The target is the endoribonuclease YbeY from Campylobacterota.

Target sequence: MIELDNRTSLNVDEAFLNKIASIFTDKEIELIITSKDEIKEINKEHRNIDAPTDVLSFPYVEMPMSPLGSIVISSAHVEELSRELGHTQDDELALLFIHGLLHLLGFDHEVDTGEMREEEARLIKEFDLPKSLIIRTQG

Starting nanobody, numbered sequentially along the chain: QLQLVESGGGLVQAGGSLRLSCTASGSSALMGWFRQGPGKEREFVASITWLRGRTYYVDSVKGRFTISRDNAKNTLYLQMNSLKSEDTAVYYCAAQSMEGGSGVLHWGKGTRVTVSS

The two are predicted to dock like this:
Amino acid sequence: MIELDNRTSLNVDEAFLNKIASIFTDKEIELIITSKDEIKEINKEHRNIDAPTDVLSFPYVEMPMSPLGSIVISSAHVEELSRELGHTQDDELALLFIHGLLHLLGFDHEVDTGEMREEEARLIKEFDLPKSLIIRTQG
Amino acid sequence: QLQLVESGGGLVQAGGSLRLSCTASGSSALMGWFRQGPGKEREFVASITWLRGRTYYVDSVKGRFTISRDNAKNTLYLQMNSLKSEDTAVYYCAAQSMEGGSGVLHWGKGTRVTVSS
């Protein structure tokens, strides 16, 4: 399900993230956890589809055996916000992963009428993540 | 529109090697090789992902073919070793454009590989 490439020291609860993804897909998802500098370079090279530079999503077209897409997350953002808000790094990472996953599935809060934010809120509640995370998705 | 140009095809004896190249006119996310043998449908050969460079191969070429890419040059490669007569085909480069997000594969015109015994 998740193919993790953690280029940082951030702890990643892969089993928990797999539970979230398995609701929607049995395809592989490339998950890259990286530095602030590297995500900026990736964003510069390949044009960000997401609003914040803390998460990038790259859906793949269908080829045999292709993954659903790639999600790139900045560990620096996870660390900074967990400190500021008193949430665990696991909770902040889960929010960013949900955001990236929904983009891979075709959600786009830039052009919708709230559907992505509703789905984010639903998942936050379903997986017992802190409800304060819902406010952050309005970003 | 993303343009793809293959090169490196030719005539080679069984057991020999060839290296195919495909240069894209712009950045690509997923890239791959397909082939169409005489009287056959086009079939998947190999693919490679953008960020991780993770590779996927059809079983018939595993251990003999190696796909790679150079993102700075927008170039895709296929190293074909231990070639067999059944590898004879027109080889096509396929790529997903980074622009537009989702959508379709773009295709090259193909390069012919002929493996003689």

All the structures and outcomes here are computed predictions, and none has been measured.

## A29L

We begin with A29L on the nanobody, and predicted binding is improved over the starting design. The alanine touches only the target's Y60, while leucine keeps that contact and also reaches F58. A longer hydrophobic side chain probably covers this aromatic patch more fully. This mutant becomes our reference, the design we build on and compare against until another ranks higher.

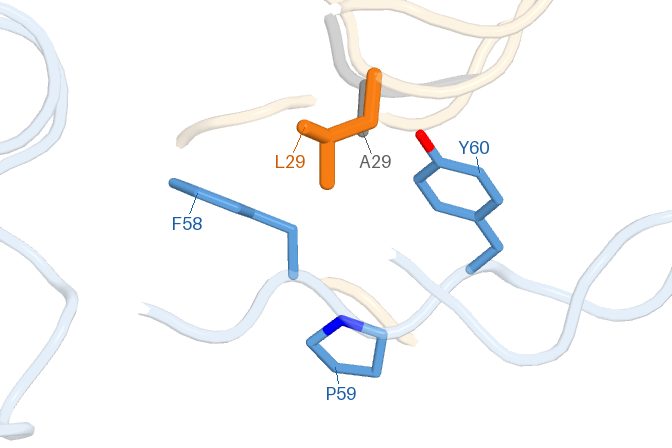
A29L beside target F58, P59 and Y60, with the old side chain in gray, the new one in orange and the target's residues in blue. Here and below, any dashes link polar atoms that lie close in one sampled model; the discussion ignores those that don't recur across predictions.

## T49H

The swap T49H is predicted to be damaging. Like threonine, histidine hydrogen-bonds to the target's E30 and lies against Y60 and P67, but it no longer fits snugly against E30. The binder's F44, R52 and Y56 also lose contact with target M65, E30 and P67, respectively, which suggests that the ring is too bulky here. We keep threonine.

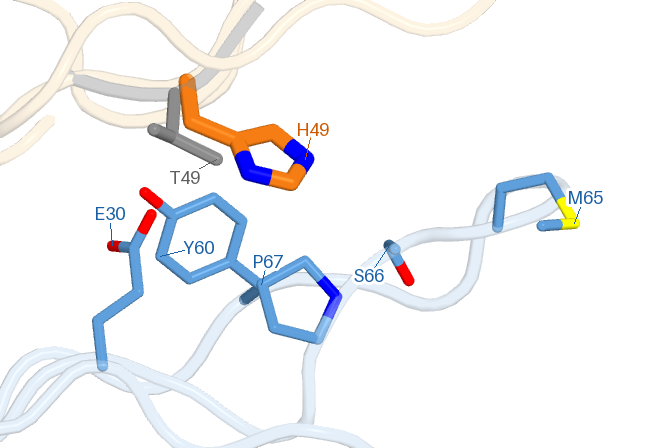
T49H among target E30, Y60, M65 and P67.

## G100A

With G100A, predicted binding is unchanged. Neither glycine nor alanine makes lasting contact with the target, so the added methyl group appears to have nothing to work with. The reference stays as it is.

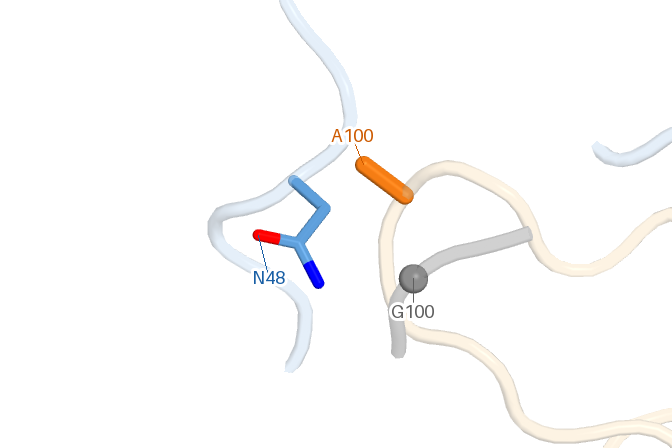
G100A, shown with target N48.

## E99D

Next door, E99D is predicted to be tolerated, with no gain. The swap keeps the negative charge and shortens a side chain that has no stable partner on the target at either length. We leave it behind.

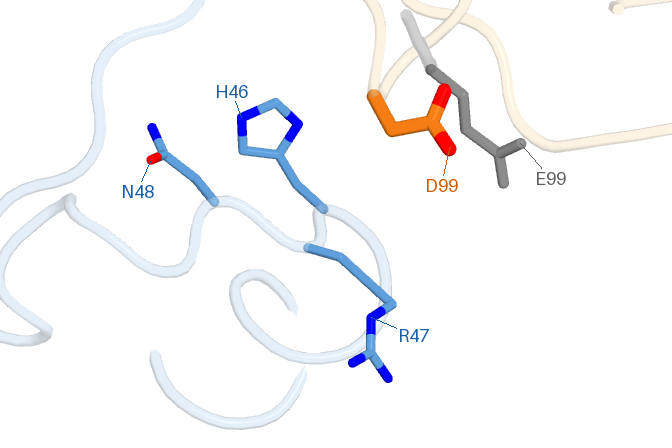
E99D, shown with target H46, R47 and N48.

## L30K/T49E/L105V

Now take L30K/T49E/L105V. Predicted affinity falls sharply, and the nanobody can no longer be placed reliably on the target, so we have only the old contacts to reason from.

In the reference, binder L30 rests on target Y60 and M63, and binder L105 on V61 and M63, while binder T49 hydrogen-bonds to E30. Lysine would bring a charge onto a hydrophobic surface, glutamate would face another acid, and valine would have less reach. Any of these could hurt, and we cannot separate them. None is carried forward.

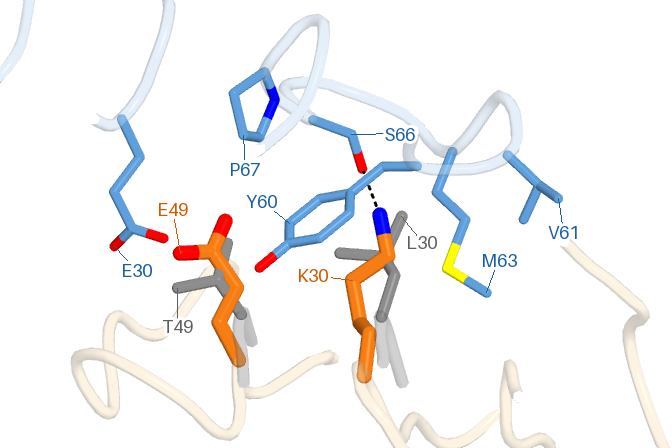
The L30K and T49E swaps with target E30, Y60, V61, M63 and P67.

## L30M

L30M leaves predicted binding about where it was. Methionine preserves leucine's contacts with the target's Y60 and M63 and extends to S66. Either hydrophobic side chain seems able to serve this loop, and the extra reach brings no evident benefit, so leucine stays.

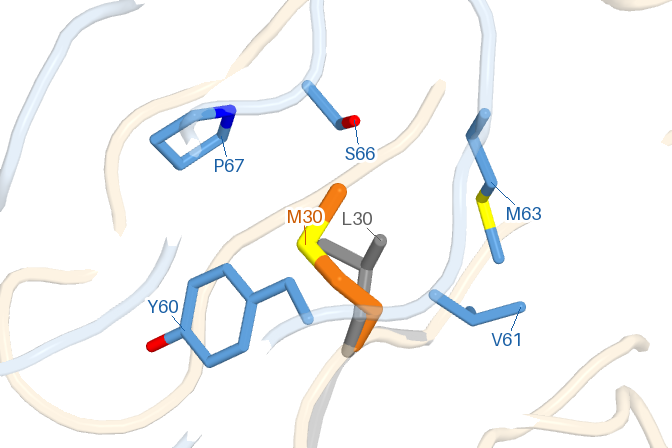
L30M beside target Y60, M63 and S66.

## S102D

For S102D, we expect essentially the same affinity. Serine only grazes the target's P59 and V61, and aspartate has no steady partner. Elsewhere the backbone of binder M98 gains a hydrogen bond to target H46, but a new bond does not necessarily make a better design. The swap is not kept.

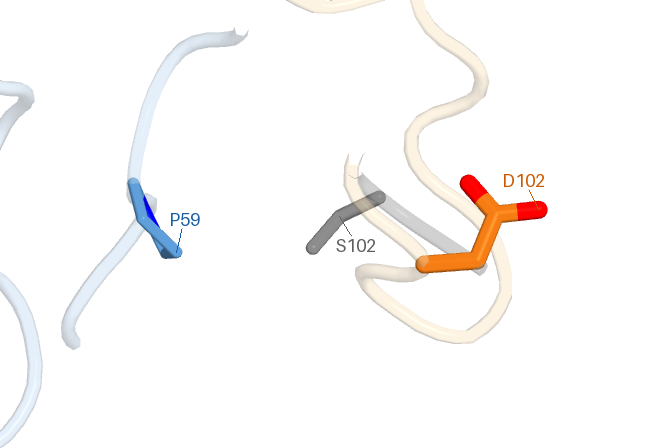
S102D, shown with target P59.

## W50V

The mutant W50V is expected to enhance affinity. That may surprise you, because tryptophan leans on the target's H46 and F58, whereas valine makes no lasting contact with the target at all.

But look at the rest of the binder. S27 gains a hydrogen bond to target E45, L29 now meets target H46, and the backbone of L51 hydrogen-bonds to target R7, although L51 loses touch with target I32. Removing the large ring may let these residues settle against the target. V50 enters the reference.

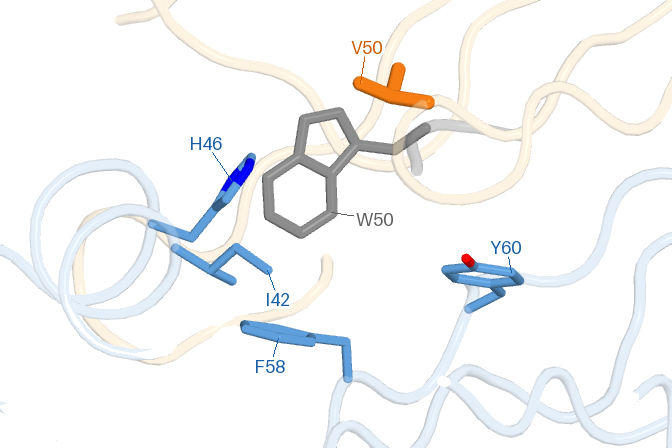
W50V with target I42, H46, F58 and Y60.

## R52M

With R52M, predicted affinity rises. Arginine forms salt bridges with the target's E3 and D5 and touches E30. Methionine gives up the bridges but lies along those same strand residues and reaches I32, and binder L51 regains its own contact with target I32. Salt bridges at a protein surface compete with water, so a close nonpolar fit may be worth more here than matching the charges. We carry M52 forward.

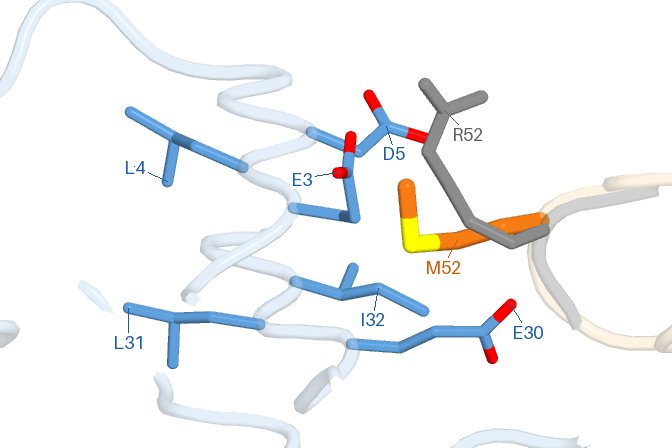
R52M against target E3, D5, E30 and I32.

## S28T/R54N/G103P

The combination S28T/R54N/G103P is predicted to be advantageous. Binder position 28 only brushes target H46, before and after. At 54, arginine's salt bridge to target E3 gives way to a hydrogen bond from asparagine to target E30. At 103, glycine hardly reaches target V61, while proline sits against both P59 and V61. Meanwhile, binder L105 loses target M63.

Proline may stiffen the binder's loop while adding nonpolar contact, and the new hydrogen bond may help, but we cannot credit any one swap. All three join the reference.

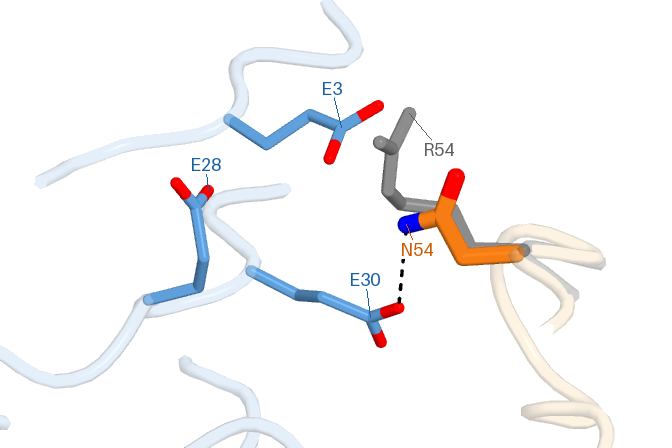
The R54N swap with target E3, E28 and E30.

## L51Y

Predicted binding is unchanged by L51Y. Tyrosine retains the backbone hydrogen bond to target R7 and the contacts with I32 and I42. It trades the target's F58 for H46 and hydrogen-bonds to E45 and H46 on the helix, while binder P103 loses target V61. The gains and losses plausibly cancel, and we stay with leucine.

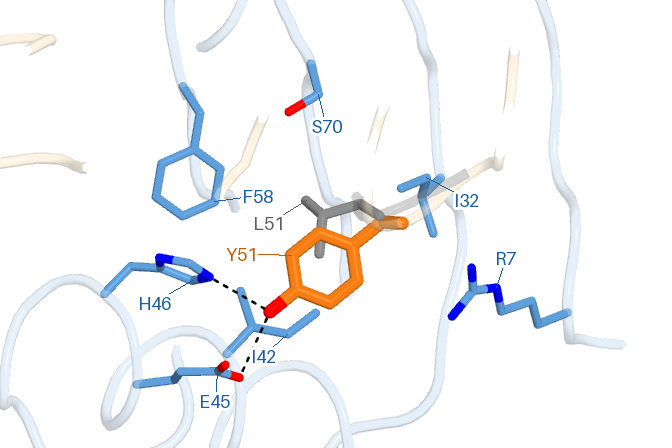
L51Y among target R7, I32, I42, E45, H46 and F58.

## Q96I

Q96I is predicted to be tolerated, without improving on the reference. Glutamine hydrogen-bonds to the backbone of target P59 and V61 and rests against Y60 and V61. Isoleucine's side chain cannot make those bonds, and it contacts target Y60 and M63.

Other binder residues shift too: S47 gains a hydrogen bond to target S66, for example, while P103 and L105 lose target V61. The new contacts may compensate for the old ones. Glutamine remains.

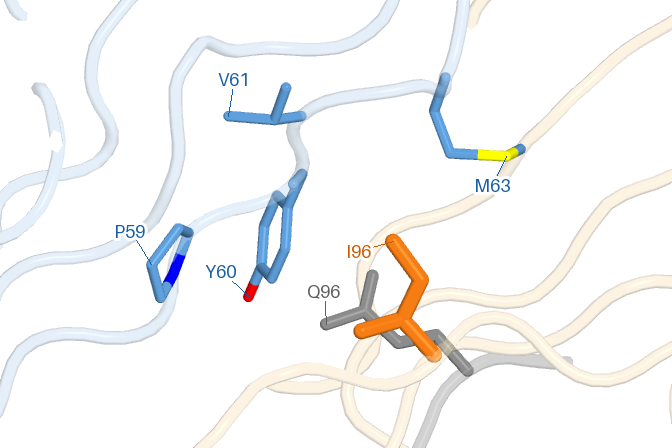
Q96I beside target P59, Y60, V61 and M63.

## L51F/P103G/L105Y

Taken together, L51F/P103G/L105Y is expected to reduce affinity. Phenylalanine at 51 keeps leucine's partners and adds target S70 and V72. Tyrosine at 105 extends from target V61 to E62 and M63, hydrogen-bonding to the backbone of both. On the other side of the ledger, glycine at 103 gives up proline's close fit against target P59 and V61, and binder S27 and L29 lose close contacts with target E45 and H46, which binder M98 picks up.

With so much gained, the contacts alone do not explain the result. Losing proline's rigidity is one possibility, but no mutant isolates it. We keep the reference.

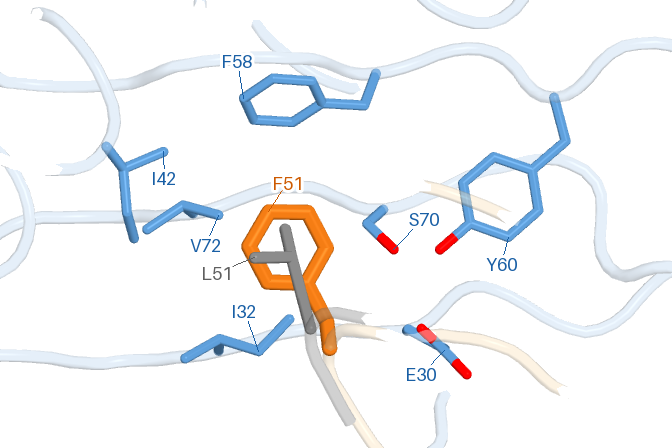
The L51F swap among target I32, I42, F58, S70 and V72.

## Q96L

Back at position 96, Q96L makes no appreciable difference to predicted binding. Leucine loses glutamine's hydrogen bonds to the target backbone and touches only Y60. Binder F34 and S47 gain contacts with target P64 and M63, respectively, and binder L105 moves from target V61 to E62. As with isoleucine, the hydrogen bonds appear replaceable, but the swap is not adopted.

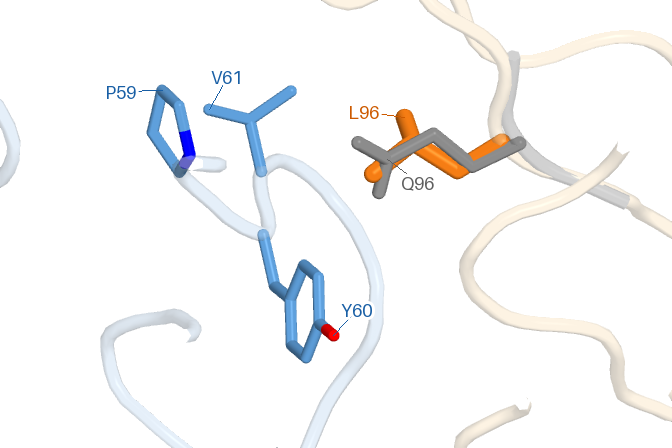
Q96L beside target P59, Y60 and V61.

## S47G

The swap S47G is predicted to be neutral. Serine makes only glancing contact with the target's M63 and glycine has no steady partner, so there seems to be little to lose. Serine stays.

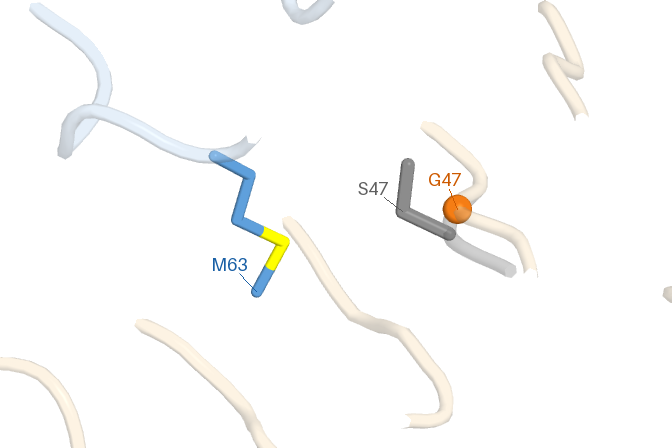
S47G, shown with target M63.

## What the predictions favor

The best design in the series carries A29L/W50V/R52M together with S28T/R54N/G103P. Its predicted binding is greatly improved over the start, and its interface is modelled with confidence.

Final sequence: QLQLVESGGGLVQAGGSLRLSCTASGSTLLMGWFRQGPGKEREFVASITVLMGNTYYVDSVKGRFTISRDNAKNTLYLQMNSLKSEDTAVYYCAAQSMEGGSPVLHWGKGTRVTVSS

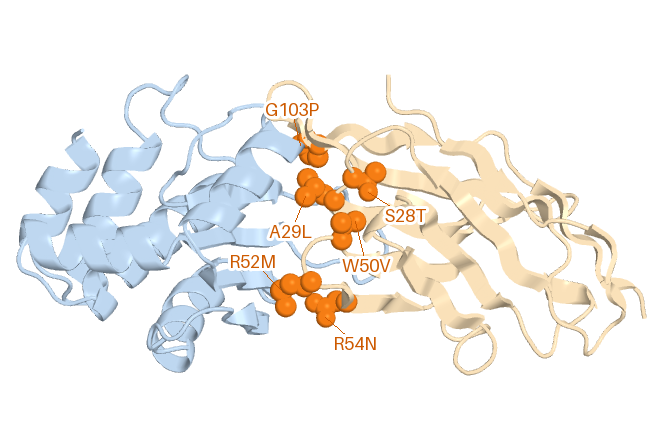
The whole final complex, with the target in pale blue, the binder in pale orange and the side chains that differ from the start as orange spheres.

So what does YbeY want from a binder? Along the target's stretch from F58 to P67, the predictions favor largely hydrophobic cover. On the binder, that means leucine over alanine at 29 and leucine or methionine at 30, supported by F34, F44, Y56, M98 and L105. P103 sits there too, though it is favored only as part of a combination. Position 96 accepts glutamine, isoleucine or leucine.

Against the target's strands, the predictions favor methionine over arginine at binder position 52, despite the nearby acids, and leucine or tyrosine at 51. Compact polar side chains, T49 and N54, hydrogen-bond to target E30, although N54 is also tested only in combination. At 50, valine is preferred to tryptophan, apparently letting binder S27 and L29 engage the target's helix.

The predictions argue against bulky rings at 49 and 50, against the combination that puts charges at 30 and 49 while shortening 105, and against pairing aromatics at 51 and 105 with the loss of P103. The swaps tried at 47, 99, 100 and 102, which scarcely meet the target, offer no predicted gain.